# Side-chain changes in a nanobody designed against a YybH family protein

Target, a YybH family protein from Edaphobacter aggregans (possibly a single domain of it): MHAKLPEEVDSLFFEAMNQGDIDAAVAFHEPTARWLQQSGKIISGLPDIRTELLGFLALKPKFTAEITALASGDENVALTRSTWSLMGTDANGQPVTMGAKSTEVVRRQSDGTWLFAIIAPGAD

Starting nanobody (VHH), 123 residues: QVQLVETGGGLVQAGGSLRLSCAASGSDFSRYVMGWFRQAPGKEREFVATINPRGSSTYYADSVKGRFTISRDNGKNMVYLQMHSLKPEDTAIYYCAAAPNYWYVNENQYPYWGQGTQVTVSS

The predicted pose of the binder on its target:
Amino acid sequence: MHAKLPEEVDSLFFEAMNQGDIDAAVAFHEPTARWLQQSGKIISGLPDIRTELLGFLALKPKFTAEITALASGDENVALTRSTWSLMGTDANGQPVTMGAKSTEVVRRQSDGTWLFAIIAPGAD
Amino acid sequence: QVQLVETGGGLVQAGGSLRLSCAASGSDFSRYVMGWFRQAPGKEREFVATINPRGSSTYYADSVKGRFTISRDNGKNMVYLQMHSLKPEDTAIYYCAAAPNYWYVNENQYPYWGQGTQVTVSS
């Protein structure tokens, strides 16, 4: 599935995560995408992003999210926001509930689809 | 590297109010998710409330929604829990906790903890 609207980057990404599809989830990121953690740590590039996403997938998560988007006037870049939570199960079989607010920058690609360029959890 | 100290606990009558404070020191406080947990006698520690680093988003346990309010003052490195309409079942040691990215219901995901403050609600 390819995102044709800015907000679809978020919704299709969460759908991929709910299906356990790591390759699809990573594919919604630009090769140069950066993830700014609240600690100030910057995760750059797809291999490190994949490692982070595998951590979430180990929980066998069920995400729910509310998503909003605002595209730039020329519609080449957009700000997306998600308020999400997940329910899952840790390695010991114990239930996990967690979430955050995230802000993302998504960018229109040459083929008209959209991808994550920057992911910033906690930035609303 | 974050150190947390709770204050403001005490004895209060049912229906009363109390405000807990958590002072943070060490690393950059404004980058942490902050939470409150509580442990009643003979029970496991349970999630109460959480607030994101900017203070723009909160999440509450169902048992306290509408009665408790979490807030933060990043200029003073403080987190607060304002408690109203207190019940005897709110009697517990209340703990402040910090995590770097996400809020969790699960206590084992919080690397930093205070020592707790006792709240006792008399009937």

The site lies mainly on target strands, including the stretch from Pro95 to Lys101, with Phe56 contributed by a helix and Gln38, Ser39 and Asp124 by loops. The nanobody meets the Pro95–Lys101 stretch chiefly with CDR3, while CDR2 reaches Lys101 and Asp124 and CDR1 touches Gln38. Numbering runs sequentially along each chain and follows no antibody scheme.

All structures and outcomes here are computational predictions, not laboratory measurements. Each mutant is compared with the baseline, the best design up to that point.

## 1. Asn106Thr

Asn106Thr, in CDR3, decreases predicted affinity. Asparagine hydrogen-bonds to the backbone of target Pro95 and Thr97 and rests against Val96, whereas threonine retains only the Pro95 bond. The shorter side chain probably cannot span the same backbone groups. New hydrogen bonds from binder Asn101 to target Gln38 and from binder Asn108 to target Asp90 do not appear to compensate.

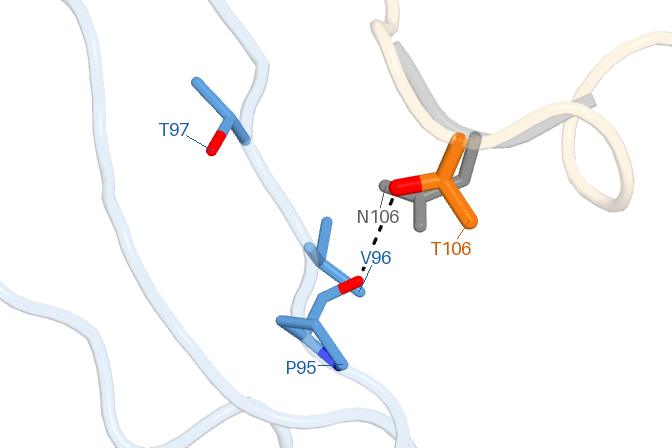
Asn106Thr beside target Pro95, Val96 and Thr97, with the old side chain gray, the new one orange and target residues blue. Each close-up shows one of several predicted models, with close polar atoms joined by dashes; some don't hold up in repeat predictions, and the text doesn't count them.

## 2. Arg54Lys

The CDR2 change Arg54Lys is expected to reduce affinity. Both residues contact target Asp124, but only arginine forms a salt bridge with it. Since the charge is conserved, the difference plausibly lies in the longer reach and broad guanidinium group of arginine, which pairs well with a carboxylate.

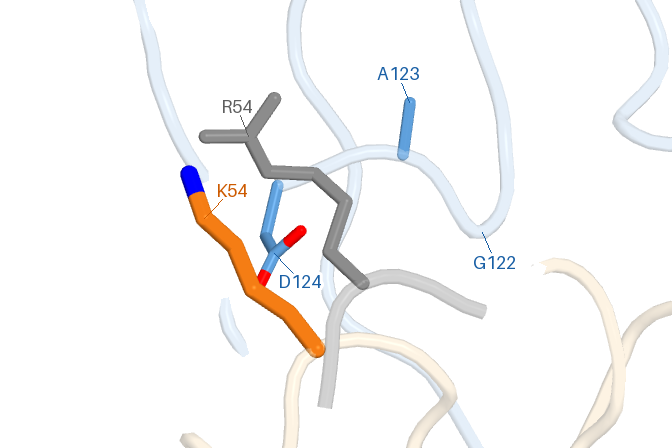
Arg54Lys near target Gly122, Ala123 and Asp124.

## 3. Tyr102Val

With Tyr102Val, predicted affinity decreases sharply. This CDR3 tyrosine lies against target Phe56, Trp84, Met98 and Ala100, a hydrophobic cluster well suited to an aromatic ring. The mutant cannot be placed reliably on the target, so the contacts of valine are unknown. It is probably too small to fill the space the ring occupies.

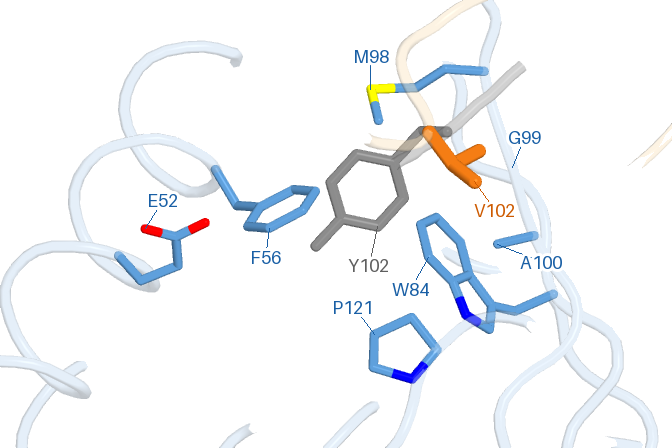
Tyr102Val laid onto the earlier design's pose, near target Phe56, Trp84, Met98 and Ala100.

## 4. Ser57Asp

Ser57Asp, in CDR2, is expected to enhance affinity. Serine and aspartate both sit against target Lys101, and no new salt bridge appears. A negative charge near the lysine may nevertheless be electrostatically favorable. This mutant becomes the baseline.

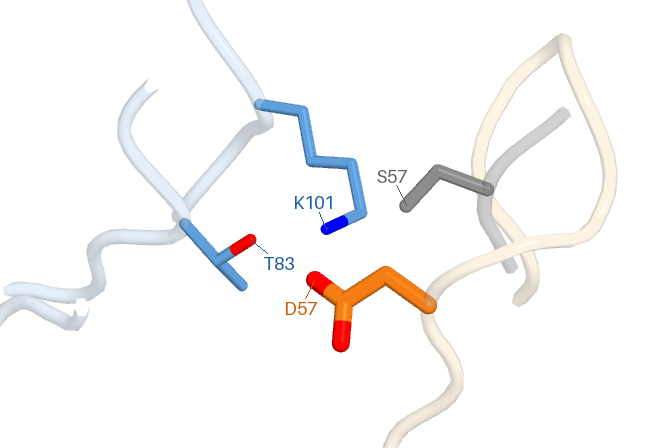
Ser57Asp beside target Thr83 and Lys101.

## 5. Asn106Thr

On the baseline carrying Asp57, Asn106Thr decreases predicted affinity. Asparagine's hydrogen bonds to the backbone of target Pro95 and Thr97 are lost, and threonine only grazes Pro95, Val96 and Thr97. That loss seems to outweigh new bonds from the backbone of binder Ser56 and Asn101 to target Lys101 and Gln38, respectively.

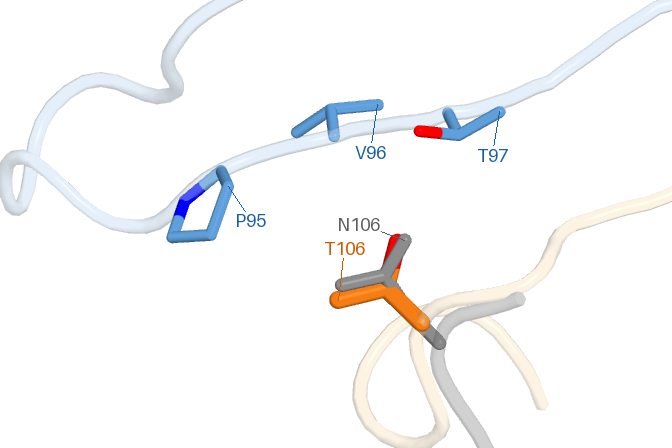
Asn106Thr with target Pro95, Val96 and Thr97.

## 6. Ser30Ile/Pro100Phe/Val105Thr

Predicted affinity increases with Ser30Ile/Pro100Phe/Val105Thr. Position 30, in CDR1, makes no lasting target contact with either residue. In CDR3, Pro100 only brushes target Gln38, whereas phenylalanine lays its larger surface against Gln38 and Ser39. Thr105 keeps valine's contact and main-chain pairing with target Thr97 and adds a hydrogen bond to that residue's backbone, as its hydroxyl allows in an otherwise similar shape.

Nearby, binder Asn101 gains a hydrogen bond to the backbone of target Gln38, while binder Asn106 loses its bond to Thr97. Either CDR3 change could contribute to the gain, but none of the three is tested alone. All enter the baseline.

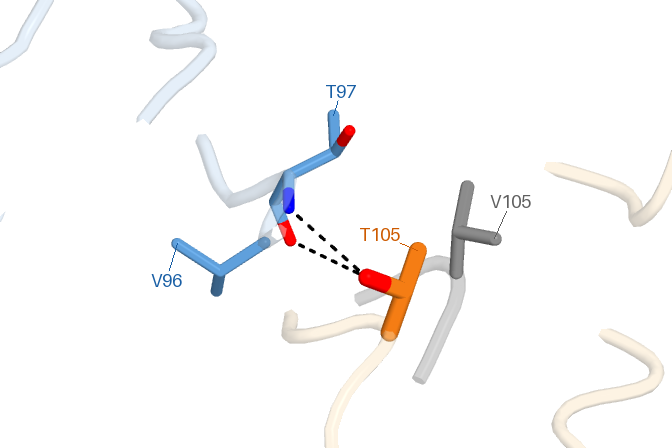
Val105Thr beside target Val96 and Thr97.

## 7. Pro53Ser/Arg54Ile/Phe100Trp

Pro53Ser/Arg54Ile/Phe100Trp is expected to reduce affinity greatly. Ser53, like proline, lies at the fringe of target Gln38 and Gly122, and Trp100 contacts Gln38 and Ser39 as phenylalanine does. Ile54 still touches target Asp124 but loses arginine's salt bridge and its hydrogen bond to the Asp124 backbone. This loss is a likely contributor, consistent with Arg54Lys, although the other changes may share the cost.

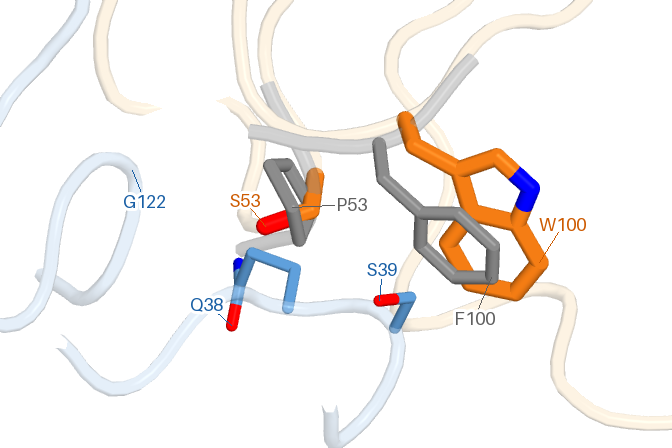
Phe100Trp and Pro53Ser near target Gln38, Ser39 and Gly122.

## 8. Asn106Thr

On the baseline from mutant 6, Asn106Thr leaves predicted affinity about the same. Asparagine here contacts target Val96 and hydrogen-bonds to Asp90, and threonine keeps only the Val96 contact. The earlier penalty may have vanished because asparagine no longer bonds to the Pro95 and Thr97 backbone, while the Asp90 bond seems to count for little. The baseline keeps Asn106.

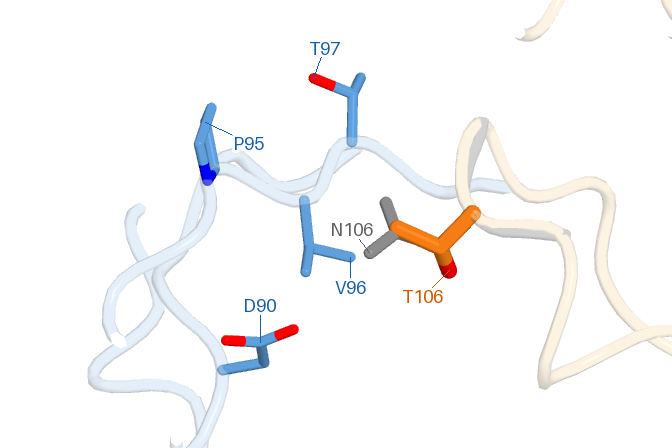
Asn106Thr among target Asp90, Pro95, Val96 and Thr97.

## 9. Trp103Tyr

Trp103Tyr, in CDR3, decreases predicted affinity. Tyrosine preserves the contacts with target Thr97, Met98 and Gly99 and the main-chain pairing with Gly99. It loses the Ser85 contact and a further hydrogen bond to the Gly99 backbone. The broader indole ring of tryptophan, with its NH donor, appears to suit this strand surface better than a phenol.

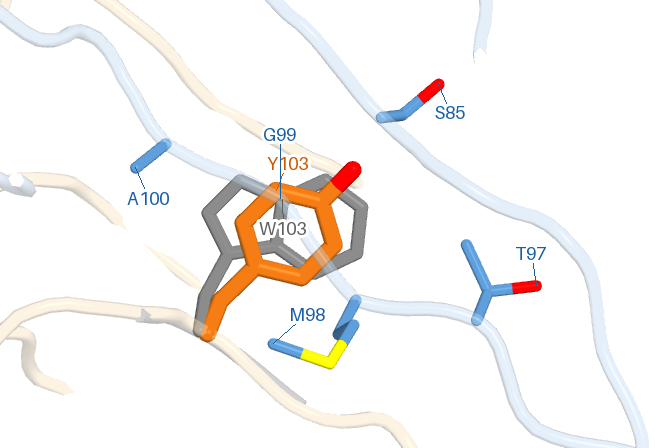
Trp103Tyr near target Ser85, Thr97, Met98 and Gly99.

## 10. Ala99Val

Ala99Val increases predicted affinity. Neither residue at this CDR3 position is in sustained contact with the target, so the contacts do not explain the result. The branched side chain might help support the loop's conformation, but that is conjecture. Val99 is carried into the baseline.

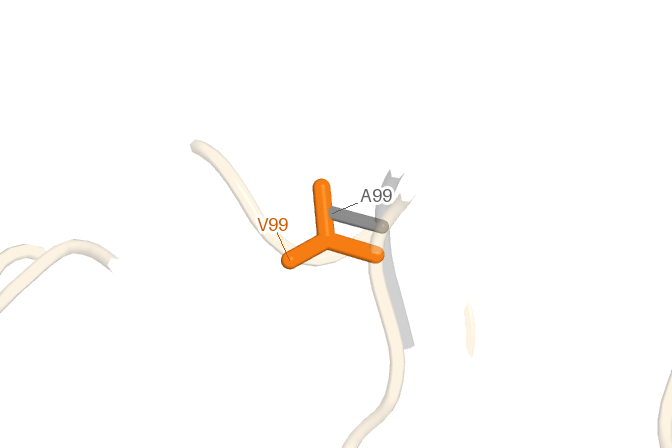
Ala99Val, with no target residue close enough to be drawn.

## 11. Pro53Val/Phe100Leu/Tyr104Ile

The combination Pro53Val/Phe100Leu/Tyr104Ile is expected to reduce affinity. Position 53 remains marginal to the interface. Leu100 keeps target Ser39 but gives up Gln38, and binder Asn101 likewise stops resting against Gln38 while gaining a hydrogen bond to the Ser39 backbone. Ile104 retains tyrosine's contact with target Met98 and adds Val96. Poorer coverage of Gln38 may explain the decrease, though no single change is isolated.

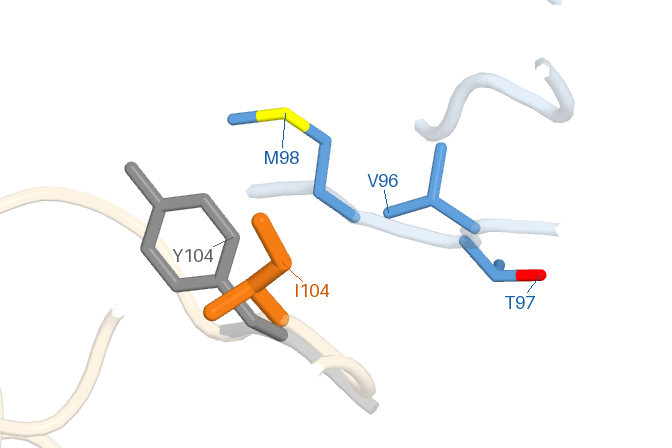
Tyr104Ile beside target Val96, Thr97 and Met98.

## 12. Pro53Trp/Tyr59Leu/Trp103Asn

Pro53Trp/Tyr59Leu/Trp103Asn brings a large decrease in predicted affinity, and the nanobody adopts a different pose. Trp53 lies against target Gly55, Phe56, Leu59 and Met98, where proline only skirted Gln38 and Gly122. Binder position 59, in CDR2, moves from target Thr97 to Ser39. Asn103 also meets Ser39, with none of tryptophan's strand contacts or Gly99 hydrogen bonds. Removing that indole while adding a bulky one in CDR2 could drive the rearrangement, but the effects cannot be separated.

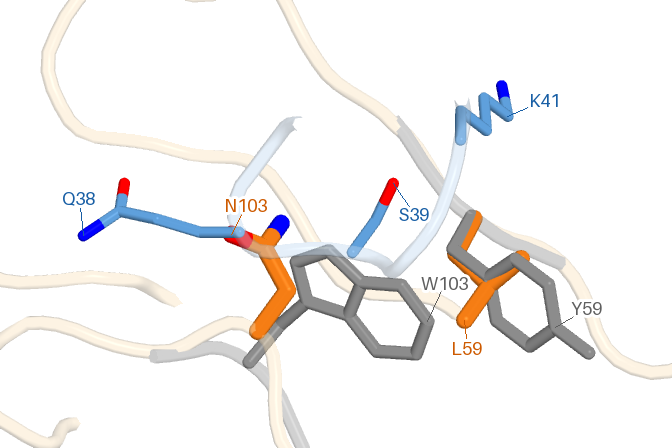
Trp103Asn and Tyr59Leu near target Gln38, Ser39 and Lys41, with the old binder laid onto the new pose.

## 13. Asn106Thr

With Val99 in the baseline, Asn106Thr has little effect on predicted affinity. Both residues simply rest against target Val96, so there is no hydrogen bond to lose. Binder Asn101 gains a contact with target Gln37, without evident benefit. The change is not retained.

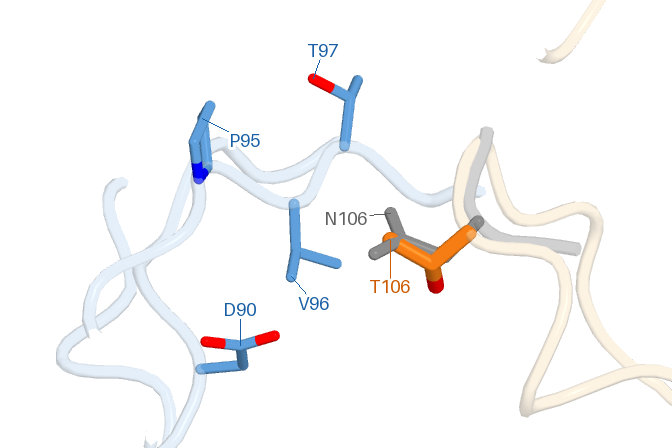
Asn106Thr near target Asp90, Pro95, Val96 and Thr97.

## 14. Ser56Thr

Predicted affinity is essentially unchanged by Ser56Thr, in CDR2. Both residues contact target Lys101 and hydrogen-bond to Asp124. The shared hydroxyl presumably does the work, with room for the extra methyl group. Serine stays in the baseline.

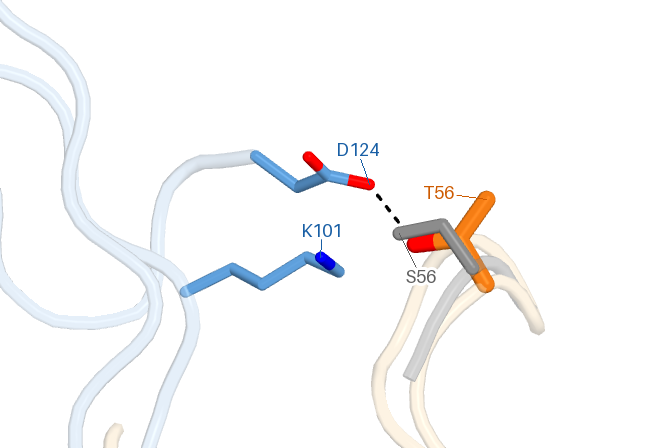
Ser56Thr with target Lys101 and Asp124.

## 15. Asn106Phe

Asn106Phe is expected neither to enhance nor to reduce affinity appreciably. Despite its size, phenylalanine contacts only target Val96, as asparagine does. The position appears to have room for a ring but little further surface for it to cover. The baseline stands.

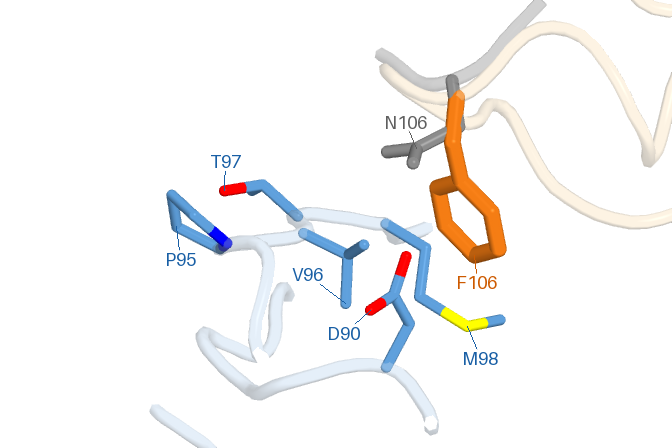
Asn106Phe near target Asp90, Pro95, Val96, Thr97 and Met98.

## 16. Ser56Thr/Asn106Thr/Pro111Asp

Ser56Thr/Asn106Thr/Pro111Asp leaves predicted affinity roughly level. Thr56 preserves the interactions with target Lys101 and Asp124, and Thr106 the contact with Val96, as each does alone. Position 111, in CDR3, stays clear of the target as either proline or aspartate. None of these changes is adopted.

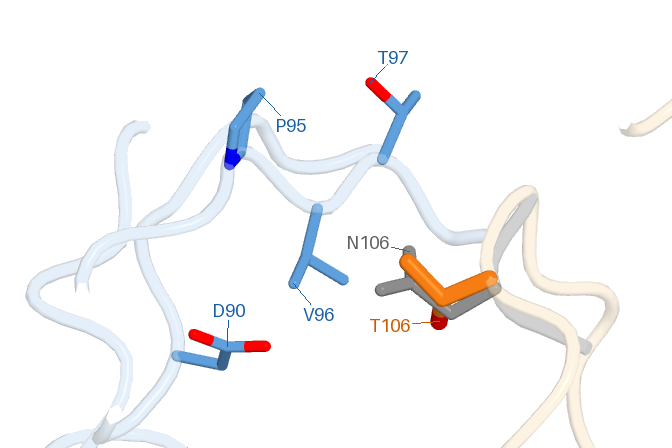
Asn106Thr, from the combined mutant, near target Asp90, Pro95, Val96 and Thr97.

## The final design and what the target favors

The best design is mutant 10, which carries Ser30Ile/Ser57Asp/Ala99Val/Pro100Phe/Val105Thr. Its predicted affinity is far higher than that of the starting nanobody, and its interface is modelled with confidence.

Final sequence: QVQLVETGGGLVQAGGSLRLSCAASGSDFIRYVMGWFRQAPGKEREFVATINPRGSDTYYADSVKGRFTISRDNGKNMVYLQMHSLKPEDTAIYYCAAVFNYWYTNENQYPYWGQGTQVTVSS

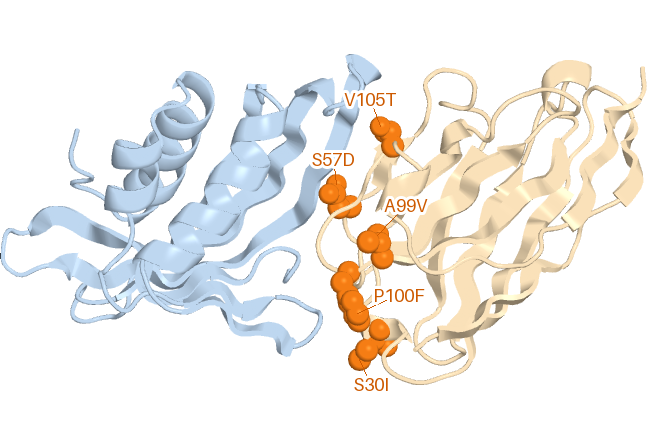
The final complex, with the target pale blue, the binder pale orange and side chains that differ from the start shown as orange spheres.

The predictions favor an aromatic core in CDR3. Binder Tyr102 lies against target Phe56, Trp84, Met98 and Pro121 in the final design, while Trp103 covers Ser85 and the Thr97–Gly99 segment. Main-chain hydrogen bonds from Trp103 to target Gly99 and from Thr105 to target Thr97 hold the loop along the strand. Phe100, against target Gln38 and Ser39, and the hydroxyl of Thr105 both appear useful, although they arrive together with Ile30. Valine is preferred to alanine at binder position 99, for reasons the contacts do not reveal.

In CDR2, the predictions favor complementary charges: Arg54 for target Asp124 and Asp57 beside target Lys101, with either serine or threonine at position 56 bonding to Asp124. Binder position 106 prefers asparagine to threonine while it bonds to the target backbone, and otherwise accepts threonine or phenylalanine. The changes to avoid, as modelled, are those that shrink the aromatic side chains at binder positions 102 and 103 or break the Arg54 salt bridge, even by substituting lysine.